# Editing a minibinder against a bacterial nucleotidyl transferase domain protein

The target is a bacterial polymerase nucleotidyl transferase domain-containing protein.

Target sequence: MPDILTIKNIVEPIARLYGVKRLYLFGSYAKGTADEKSDIDLLVEKGKPMSLLKLSGMRQMVEEALNISVDLVTTTGIEEEFQREIEGTEILLYEE

Starting binder: SIREIMQFIERMIKRGDSAKVVRDAMIEFVEELMGILLEAGGDPGKIEAKKRALIAMSKRLVPDDATKDDKLRALEELERSVQAFLAQ

Folding the sequences together gives this model.
């Protein structure tokens, strides 16, 4: 399982390529409870509008680079209950 | 690709996103795809008619009280309908 620094170094150029404003790690990897079957959970703050095509492409590129299943969530699409679940545990991986 | 977008929406459903969020994503997919087809020189009348039908289907199949299984079946039907349209 990669550590957070490894995840950051791999995803940072991809986040830059897709032009996101900020990228956060959340979920089990951010909490330190991940196992070998855990997804890497990423939260995207969009700087410019991103289509579903670009979002799905970004998810695929990150997944291929890490060789670990990736779930990509945007800040504009999350519900309040979900936001409360991750509040305070997210880790900033990239900021433009 | 259509498969990557279907997988993206499927992940939204499986993590518990609401009917509204899923329905809006399905509609965004339809609008984006039909826009691409129009730019590629497709028949505007046929594209507009299909766009309206797919948006109406997304709204009908994913009501506010849709279950997770309802959302998954709706996504499968959307993909099937889109693939059939593209094969023409």
């Amino acid at each position: 399982m990669p550590d957070i620094l490894t995840i950051k170094n791999i995803v940072e150029p991809i986040a830059r390529l897709y032009g996101v404003k900020r990228l956060y790690l959340f979920g089990s990897y951010a909490k330190g409870t991940a196992d070998e079957k855990s997804d890497i959970d990423l939260l995207v703050e969009k700087g410019k509008p991103m289509s579903l095509l670009k979002l799905s492409g970004m998810r695929q590129m990150v997944e291929e680079a890490l060789n670990i299943s990736v779930d990509l969530v945007t800040t504009t699409g999350i519900e309040e209950e979900f936001q409360r679940e991750i509040e305070g545990t997210e880790i900033l991986l990239y900021e433009e | 690709s259509i498969r990557e977008i279907m997988q993206f929406i499927e992940r939204m459903i499986k993590r518990g996103d609401s009917a509204k969020v899923v329905r809006d994503a399905m509609i965004e997919f339809v609008e984006e795809l039909m826009g691409i087809l129009l730019e590629a020189g497709g028949d505007p009348g046929k594209i507009e008619a299909k766009k309206r039908a797919l948006i109406a289907m997304s709204k009908r199949l994913v009501p506010d009280d849709a279950t997770k299984d309802d959302k998954l079946r709706a996504l499968e039907e959307l993909e099937r309908s889109v693939q059939a349209f593209l094969a023409q």

Every structure and binding outcome here is a computed prediction, not a measurement.

## Round 1: Arg11→Lys

Arg11, on the binder's first helix, forms salt bridges with the target's Asp39 and Glu63 and hydrogen bonds with its Ser69 and Val70 backbone. It also lies against target Arg59, another positive charge.

Arg11→Lys is likely an improvement, and this variant becomes the parent sequence. Lysine keeps the links to Asp39, Ser69 and Arg59, gives up Glu63 and now packs against Val70, while binder Gln7 gains a hydrogen bond to Arg59. The smaller charged group may fit more comfortably beside that arginine.

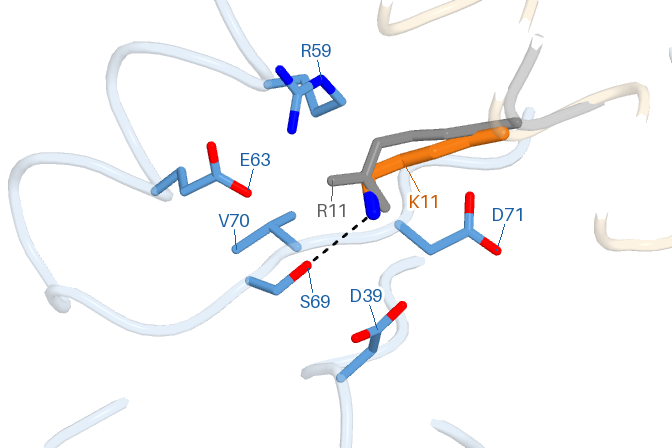
Arg11→Lys, with the old side chain in gray, the new one in orange and target residues, including Asp39, Arg59 and Ser69, in blue. In every panel, a dashed line is a polar contact in that particular model; some don't hold up in repeat predictions, and the text doesn't count them.

## Round 2: Ile9→Met

Binder Ile9, in helix 1, rests against the target's Leu52. With Ile9→Met, the binder is predicted to hold the target far less strongly.

No reliable bound arrangement emerges, and Ile9 stays. Both residues are hydrophobic, so isoleucine's compact, branched shape may be what counts.

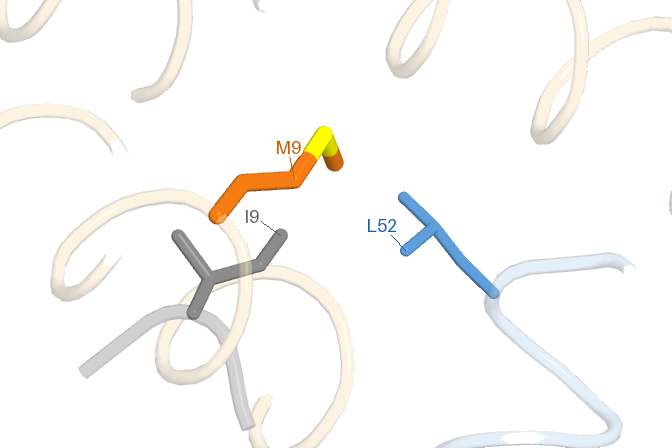
Ile9→Met beside target Leu52.

## Round 3: Phe8→Leu

Phe8 reaches from binder helix 1 into a patch formed by the target's Leu52, Leu55, Ser56, Arg59 and Leu72. If Phe8→Leu is built in, the target is expected to find the binder a much looser partner.

The complex cannot be modeled with confidence, and the edit is dropped. Leucine probably fills less of this largely hydrophobic patch than a broad, flat ring does.

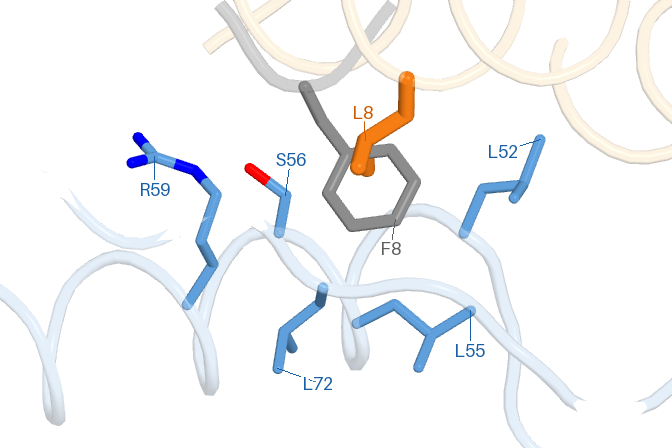
Phe8→Leu among target Leu52, Leu55, Ser56, Arg59 and Leu72.

## Round 4: Glu32→Thr

Glu32, on binder helix 2, hydrogen-bonds to the target's Ser51 and the backbone of its Leu53, and also leans on that leucine. Glu32→Thr is likely a wash.

Threonine makes no lasting contact with the target, which suggests that glutamate's bonds bring little net gain in this parent, perhaps because water competes for them. The parent sequence keeps Glu32.

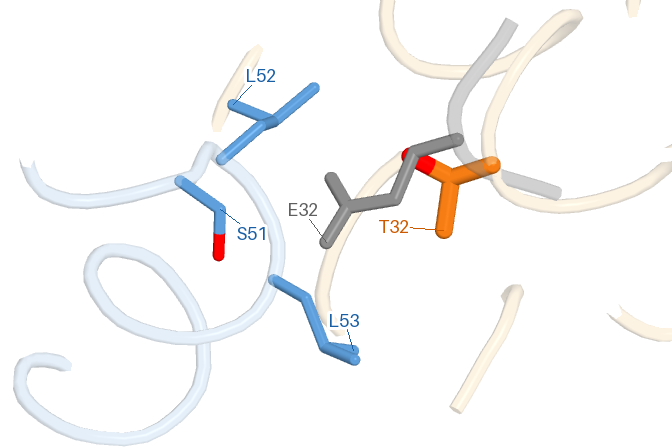
Glu32→Thr near target Ser51, Leu52 and Leu53.

## Round 5: Phe8→His

This edit puts histidine in place of the binder ring that touches target Leu52, Leu55, Ser56, Arg59 and Leu72. Edited this way, the binder is predicted to bind far more weakly.

Its placement on the target becomes uncertain, and Phe8 remains. Histidine is aromatic too, but its smaller, more polar ring probably suits the surrounding leucines poorly.

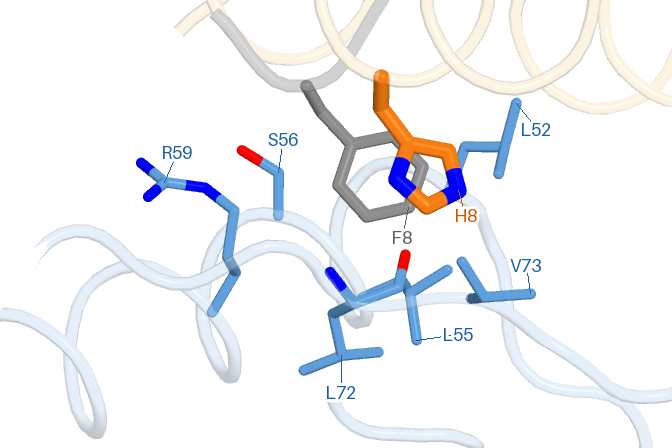
Phe8→His with target Leu52, Leu55, Ser56, Arg59, Leu72 and Val73.

## Round 6: Ala25→Trp

Ala25, on binder helix 2, only grazes the target's Leu52. Engineering in Ala25→Trp gives the target what is predicted to be a far looser partner.

There is no dependable model of the new contacts, and the edit is set aside. Light contact need not mean spare room, and tryptophan may simply be too bulky for this gap.

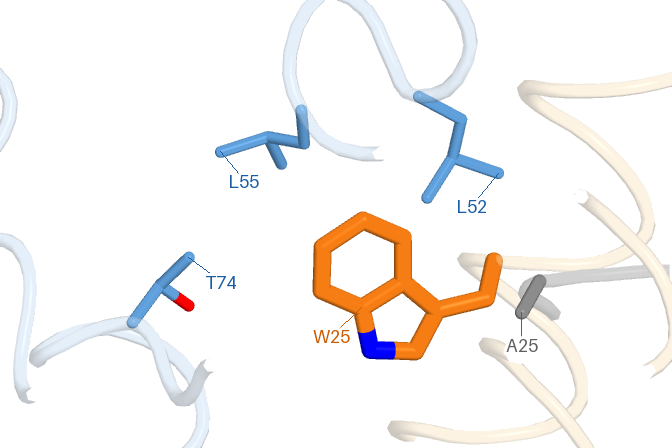
Ala25→Trp near target Leu52, Leu55 and Thr74.

## Round 7: Ile5→Pro

Ile5 sits near the start of binder helix 1, against the target's Leu52 and Leu53. Ile5→Pro is likely a step forward, and it joins Lys11 in the parent sequence.

Proline touches target Leu53 and Ser56. Binder Glu4 now reaches Ser56 too, and binder Phe29 settles against both leucines. Proline usually disrupts helices but is often tolerated in their first turn, and here its compact ring may let neighboring residues draw closer to the target.

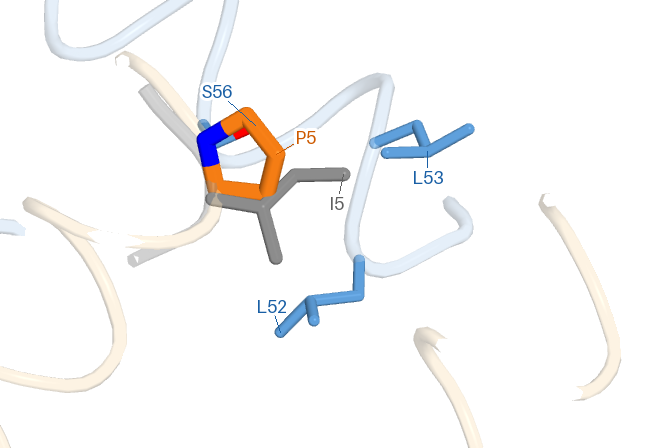
Ile5→Pro beside target Leu52, Leu53 and Ser56.

## Round 8: Glu28→Ile

Glu28, on binder helix 2, lies against the target's Leu52 and hydrogen-bonds to its backbone. If the binder takes Glu28→Ile, it is expected to bind much less strongly.

The variant finds no clear position on the target and is discarded. Isoleucine's side chain cannot accept a hydrogen bond, so it may leave that backbone group without a partner.

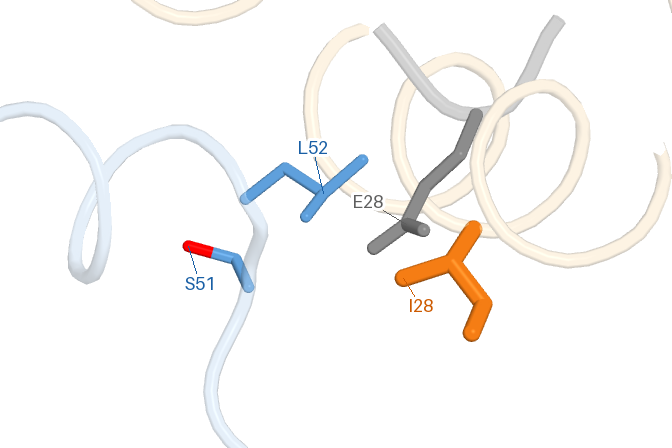
Glu28→Ile next to target Ser51 and Leu52.

## Round 9: Arg15→Asn

Arg15, on binder helix 1, meets a target strand, forming a salt bridge with Asp71 and resting on Val73. With Arg15→Asn in place, the target is predicted to find the binder a far weaker partner.

The modeled complex is unreliable, and Arg15 is retained. Short, neutral asparagine cannot form the salt bridge and probably falls short of Val73 as well.

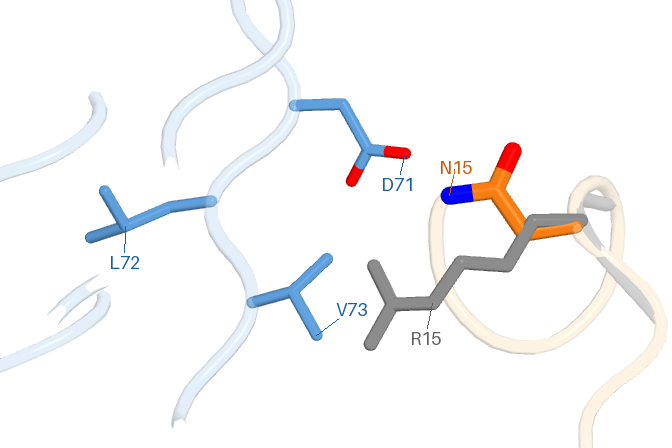
Arg15→Asn, overlaid on the parent's pose, with target Asp71, Leu72 and Val73.

## Round 10: Glu28→Asp

This edit keeps the charge of binder Glu28 but shortens the side chain that touches target Leu52 and bonds to its backbone. Glu28→Asp is likely a major setback.

No convincing complex results, so Glu28 stays. Together with the isoleucine result, this suggests that the position needs both a hydrogen-bond acceptor and the length to deliver it.

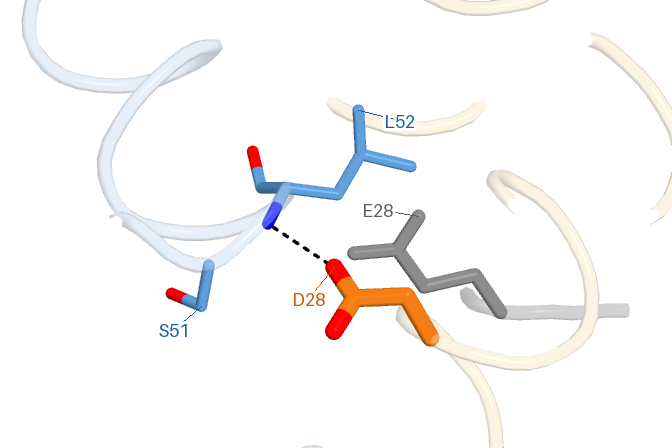
Glu28→Asp next to target Ser51 and Leu52.

## Round 11: Phe8→His

Histidine is tried at binder position 8 again, now alongside Pro5, with Phe8 still contacting target Leu52, Leu55, Ser56, Arg59 and Leu72. The edited binder is predicted to bind much less tightly.

Once more its placement is unresolved and the edit is dropped. The repacking around Pro5 apparently does not make this patch welcoming to a small, polar ring.

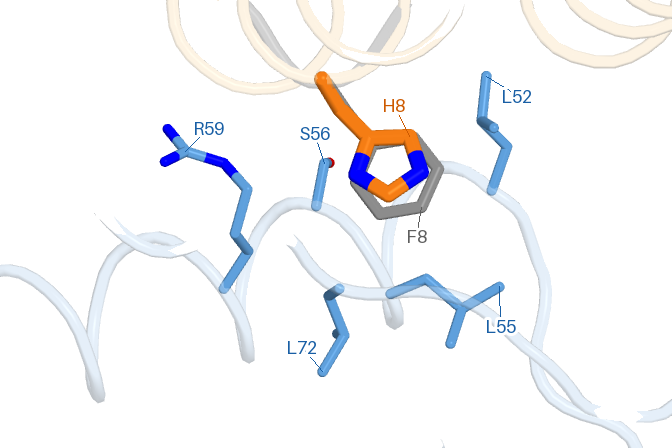
Phe8→His, overlaid on the parent's pose, among target Leu52, Leu55, Ser56, Arg59 and Leu72.

## Round 12: Glu4→Gln

Glu4, early in binder helix 1, lies against the target's Ser56 and Gln60. If Glu4→Gln is introduced, the target is expected to find the binder an essentially unchanged partner.

Glutamine has a similar shape and touches the same residues, so the negative charge seems to matter little. The parent sequence stays as it is.

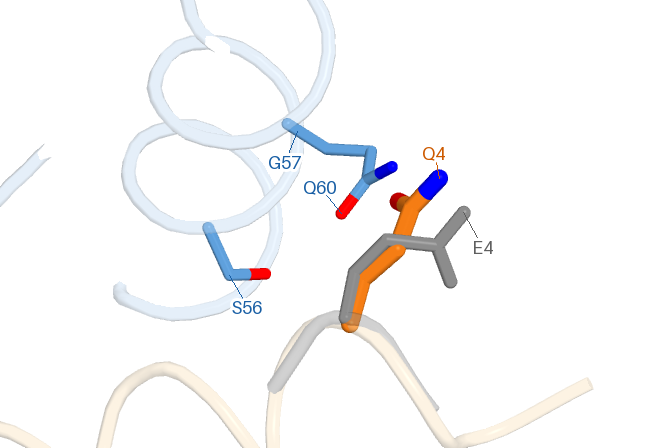
Glu4→Gln near target Ser56, Gly57 and Gln60.

## Round 13: Glu32→Met

Binder Glu32 hydrogen-bonds to target Ser51 and the Leu53 backbone while packing against that leucine. Glu32→Met is likely a large step backward.

The binder has no trustworthy position on the target, and the edit is rejected. Lost hydrogen bonds may not be the whole story, since threonine loses them harmlessly in an earlier parent. A long nonpolar chain may crowd these polar groups, or the site may be less forgiving with Pro5 present.

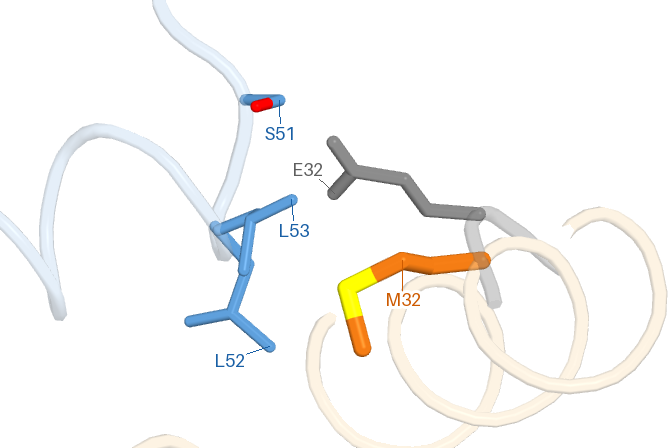
Glu32→Met near target Ser51, Leu52 and Leu53.

## Round 14: Glu4→Leu

Here a hydrophobic residue replaces binder Glu4, which touches target Ser56 and Gln60. With Glu4→Leu, the binder is predicted to bind less strongly.

Leucine keeps Gln60 but loses Ser56, and binder Lys11 slips away from target Val70. A branched, greasy side chain may fit this polar surface awkwardly and nudge the helix. The edit is not kept.

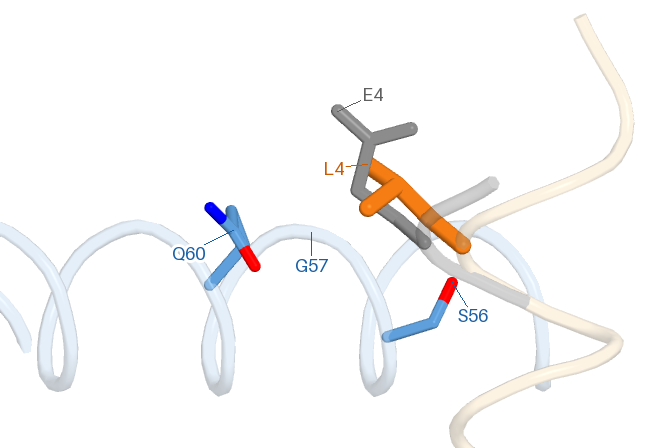
Glu4→Leu near target Ser56, Gly57 and Gln60.

## Round 15: Glu32→Asp

This edit trims one carbon from binder Glu32, the side chain that reaches target Ser51 and Leu53. If Glu32→Asp is engineered in, the target is expected to find the binder a far looser partner.

The bound structure is too uncertain to read, and Glu32 remains. Aspartate may hold a charge near the interface without reaching the hydrogen-bond partners that would offset it, a cost neutral threonine would avoid.

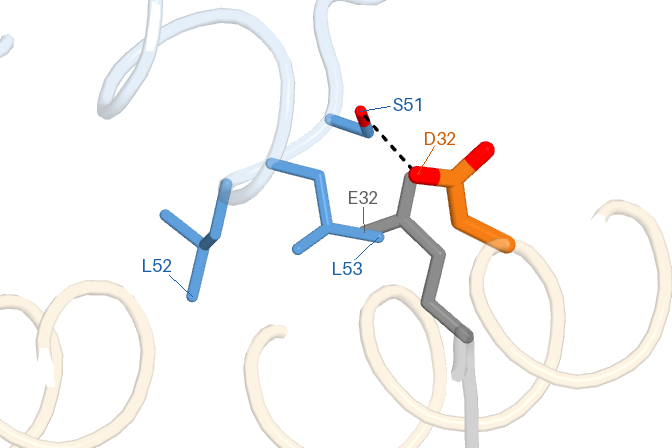
Glu32→Asp near target Ser51, Leu52 and Leu53.

## Round 16: Glu4→Pro

Binder Glu4, resting on target Ser56 and Gln60, directly precedes Pro5. Glu4→Pro is likely an improvement, and it enters the parent sequence alongside Pro5 and Lys11.

Proline touches the same target residues, so the contacts do not explain the gain. One possibility is that it stiffens the start of the helix in a useful shape, which glutamine and leucine would not do.

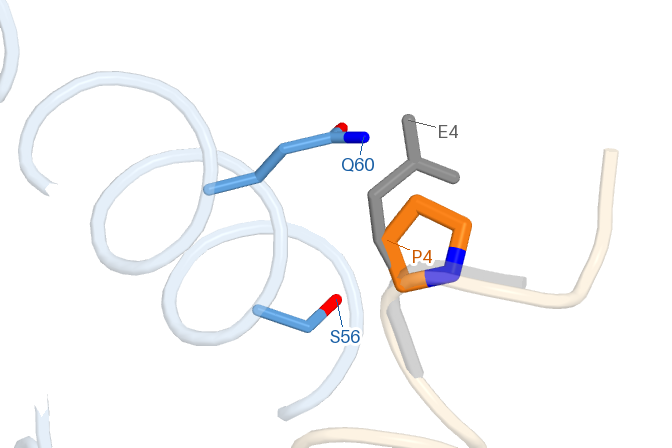
Glu4→Pro beside target Ser56 and Gln60.

## Round 17: Phe8→Tyr

This edit adds a hydroxyl to binder Phe8, the ring set among target Leu52, Leu55, Ser56, Arg59 and Leu72. With Phe8→Tyr, the binder is predicted to bind more strongly, and the edit is kept.

Tyrosine preserves the ring's contacts and adds a hydrogen bond to the Leu72 backbone. Unlike leucine or histidine, it retains the full six-membered ring, and that packing plus the new bond probably explains the gain. Elsewhere, the backbone of binder Ser18 bonds to target Glu79, binder Asp17 comes near that same like-charged residue, and binder Lys11 stops leaning on target Arg59.

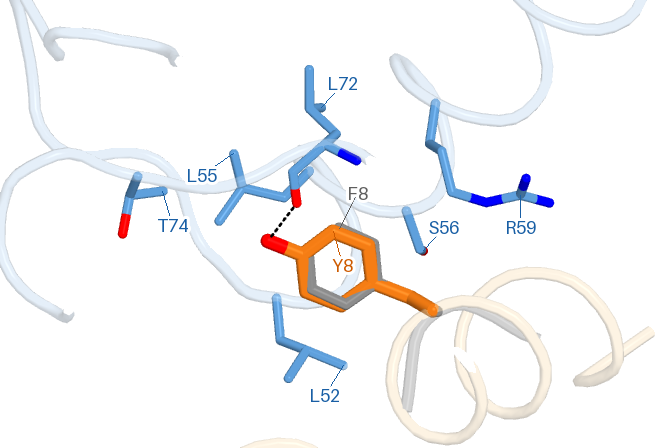
Phe8→Tyr among target Leu52, Leu55, Ser56, Arg59, Leu72 and Thr74.

## The resulting design

The best variant in the series carries Glu4→Pro + Ile5→Pro + Phe8→Tyr + Arg11→Lys. It is predicted to bind far better than the starting binder, and its interface is modeled with confidence.

Final sequence: SIRPPMQYIEKMIKRGDSAKVVRDAMIEFVEELMGILLEAGGDPGKIEAKKRALIAMSKRLVPDDATKDDKLRALEELERSVQAFLAQ

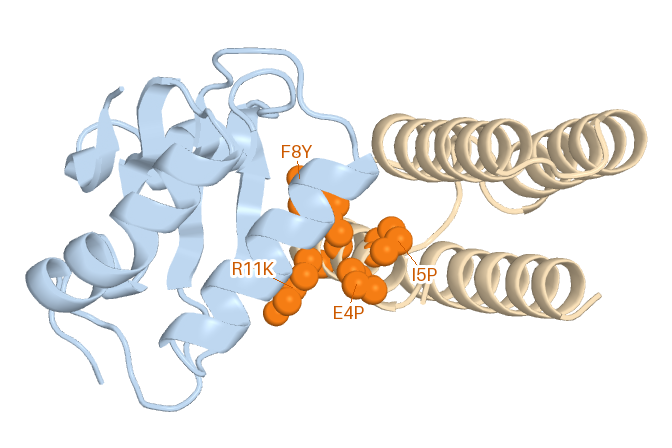
The final complex, with the target in pale blue, the binder in pale orange and the side chains that differ from the start as orange spheres.

## What this target wants from a binder

The predictions favor a six-membered aromatic ring at binder position 8, set among the target's Leu52, Leu55 and Leu72. Tyrosine does best of those tried and also bonds to the Leu72 backbone. Binder Pro5, Ile9 and Phe29 extend the hydrophobic cover over target Leu52 and Leu53, and proline is favored at both positions 4 and 5 near the start of helix 1.

Around that center, the models prefer polar side chains with reach. Binder Lys11 and Arg15 pair with target Asp39 and Asp71, respectively, while binder Glu28 and Glu32 bond to the backbone of target Leu52 and Leu53. Threonine is also tolerated at position 32, at least before the prolines are added.

The predictions argue against smaller side chains at binder position 8, methionine at 9 or 32, a short neutral residue at 15 and great bulk at 25. They also disfavor branched hydrophobic residues at 4 and 28, and aspartate at 28 or 32, where keeping the charge does not appear to make up for losing the length.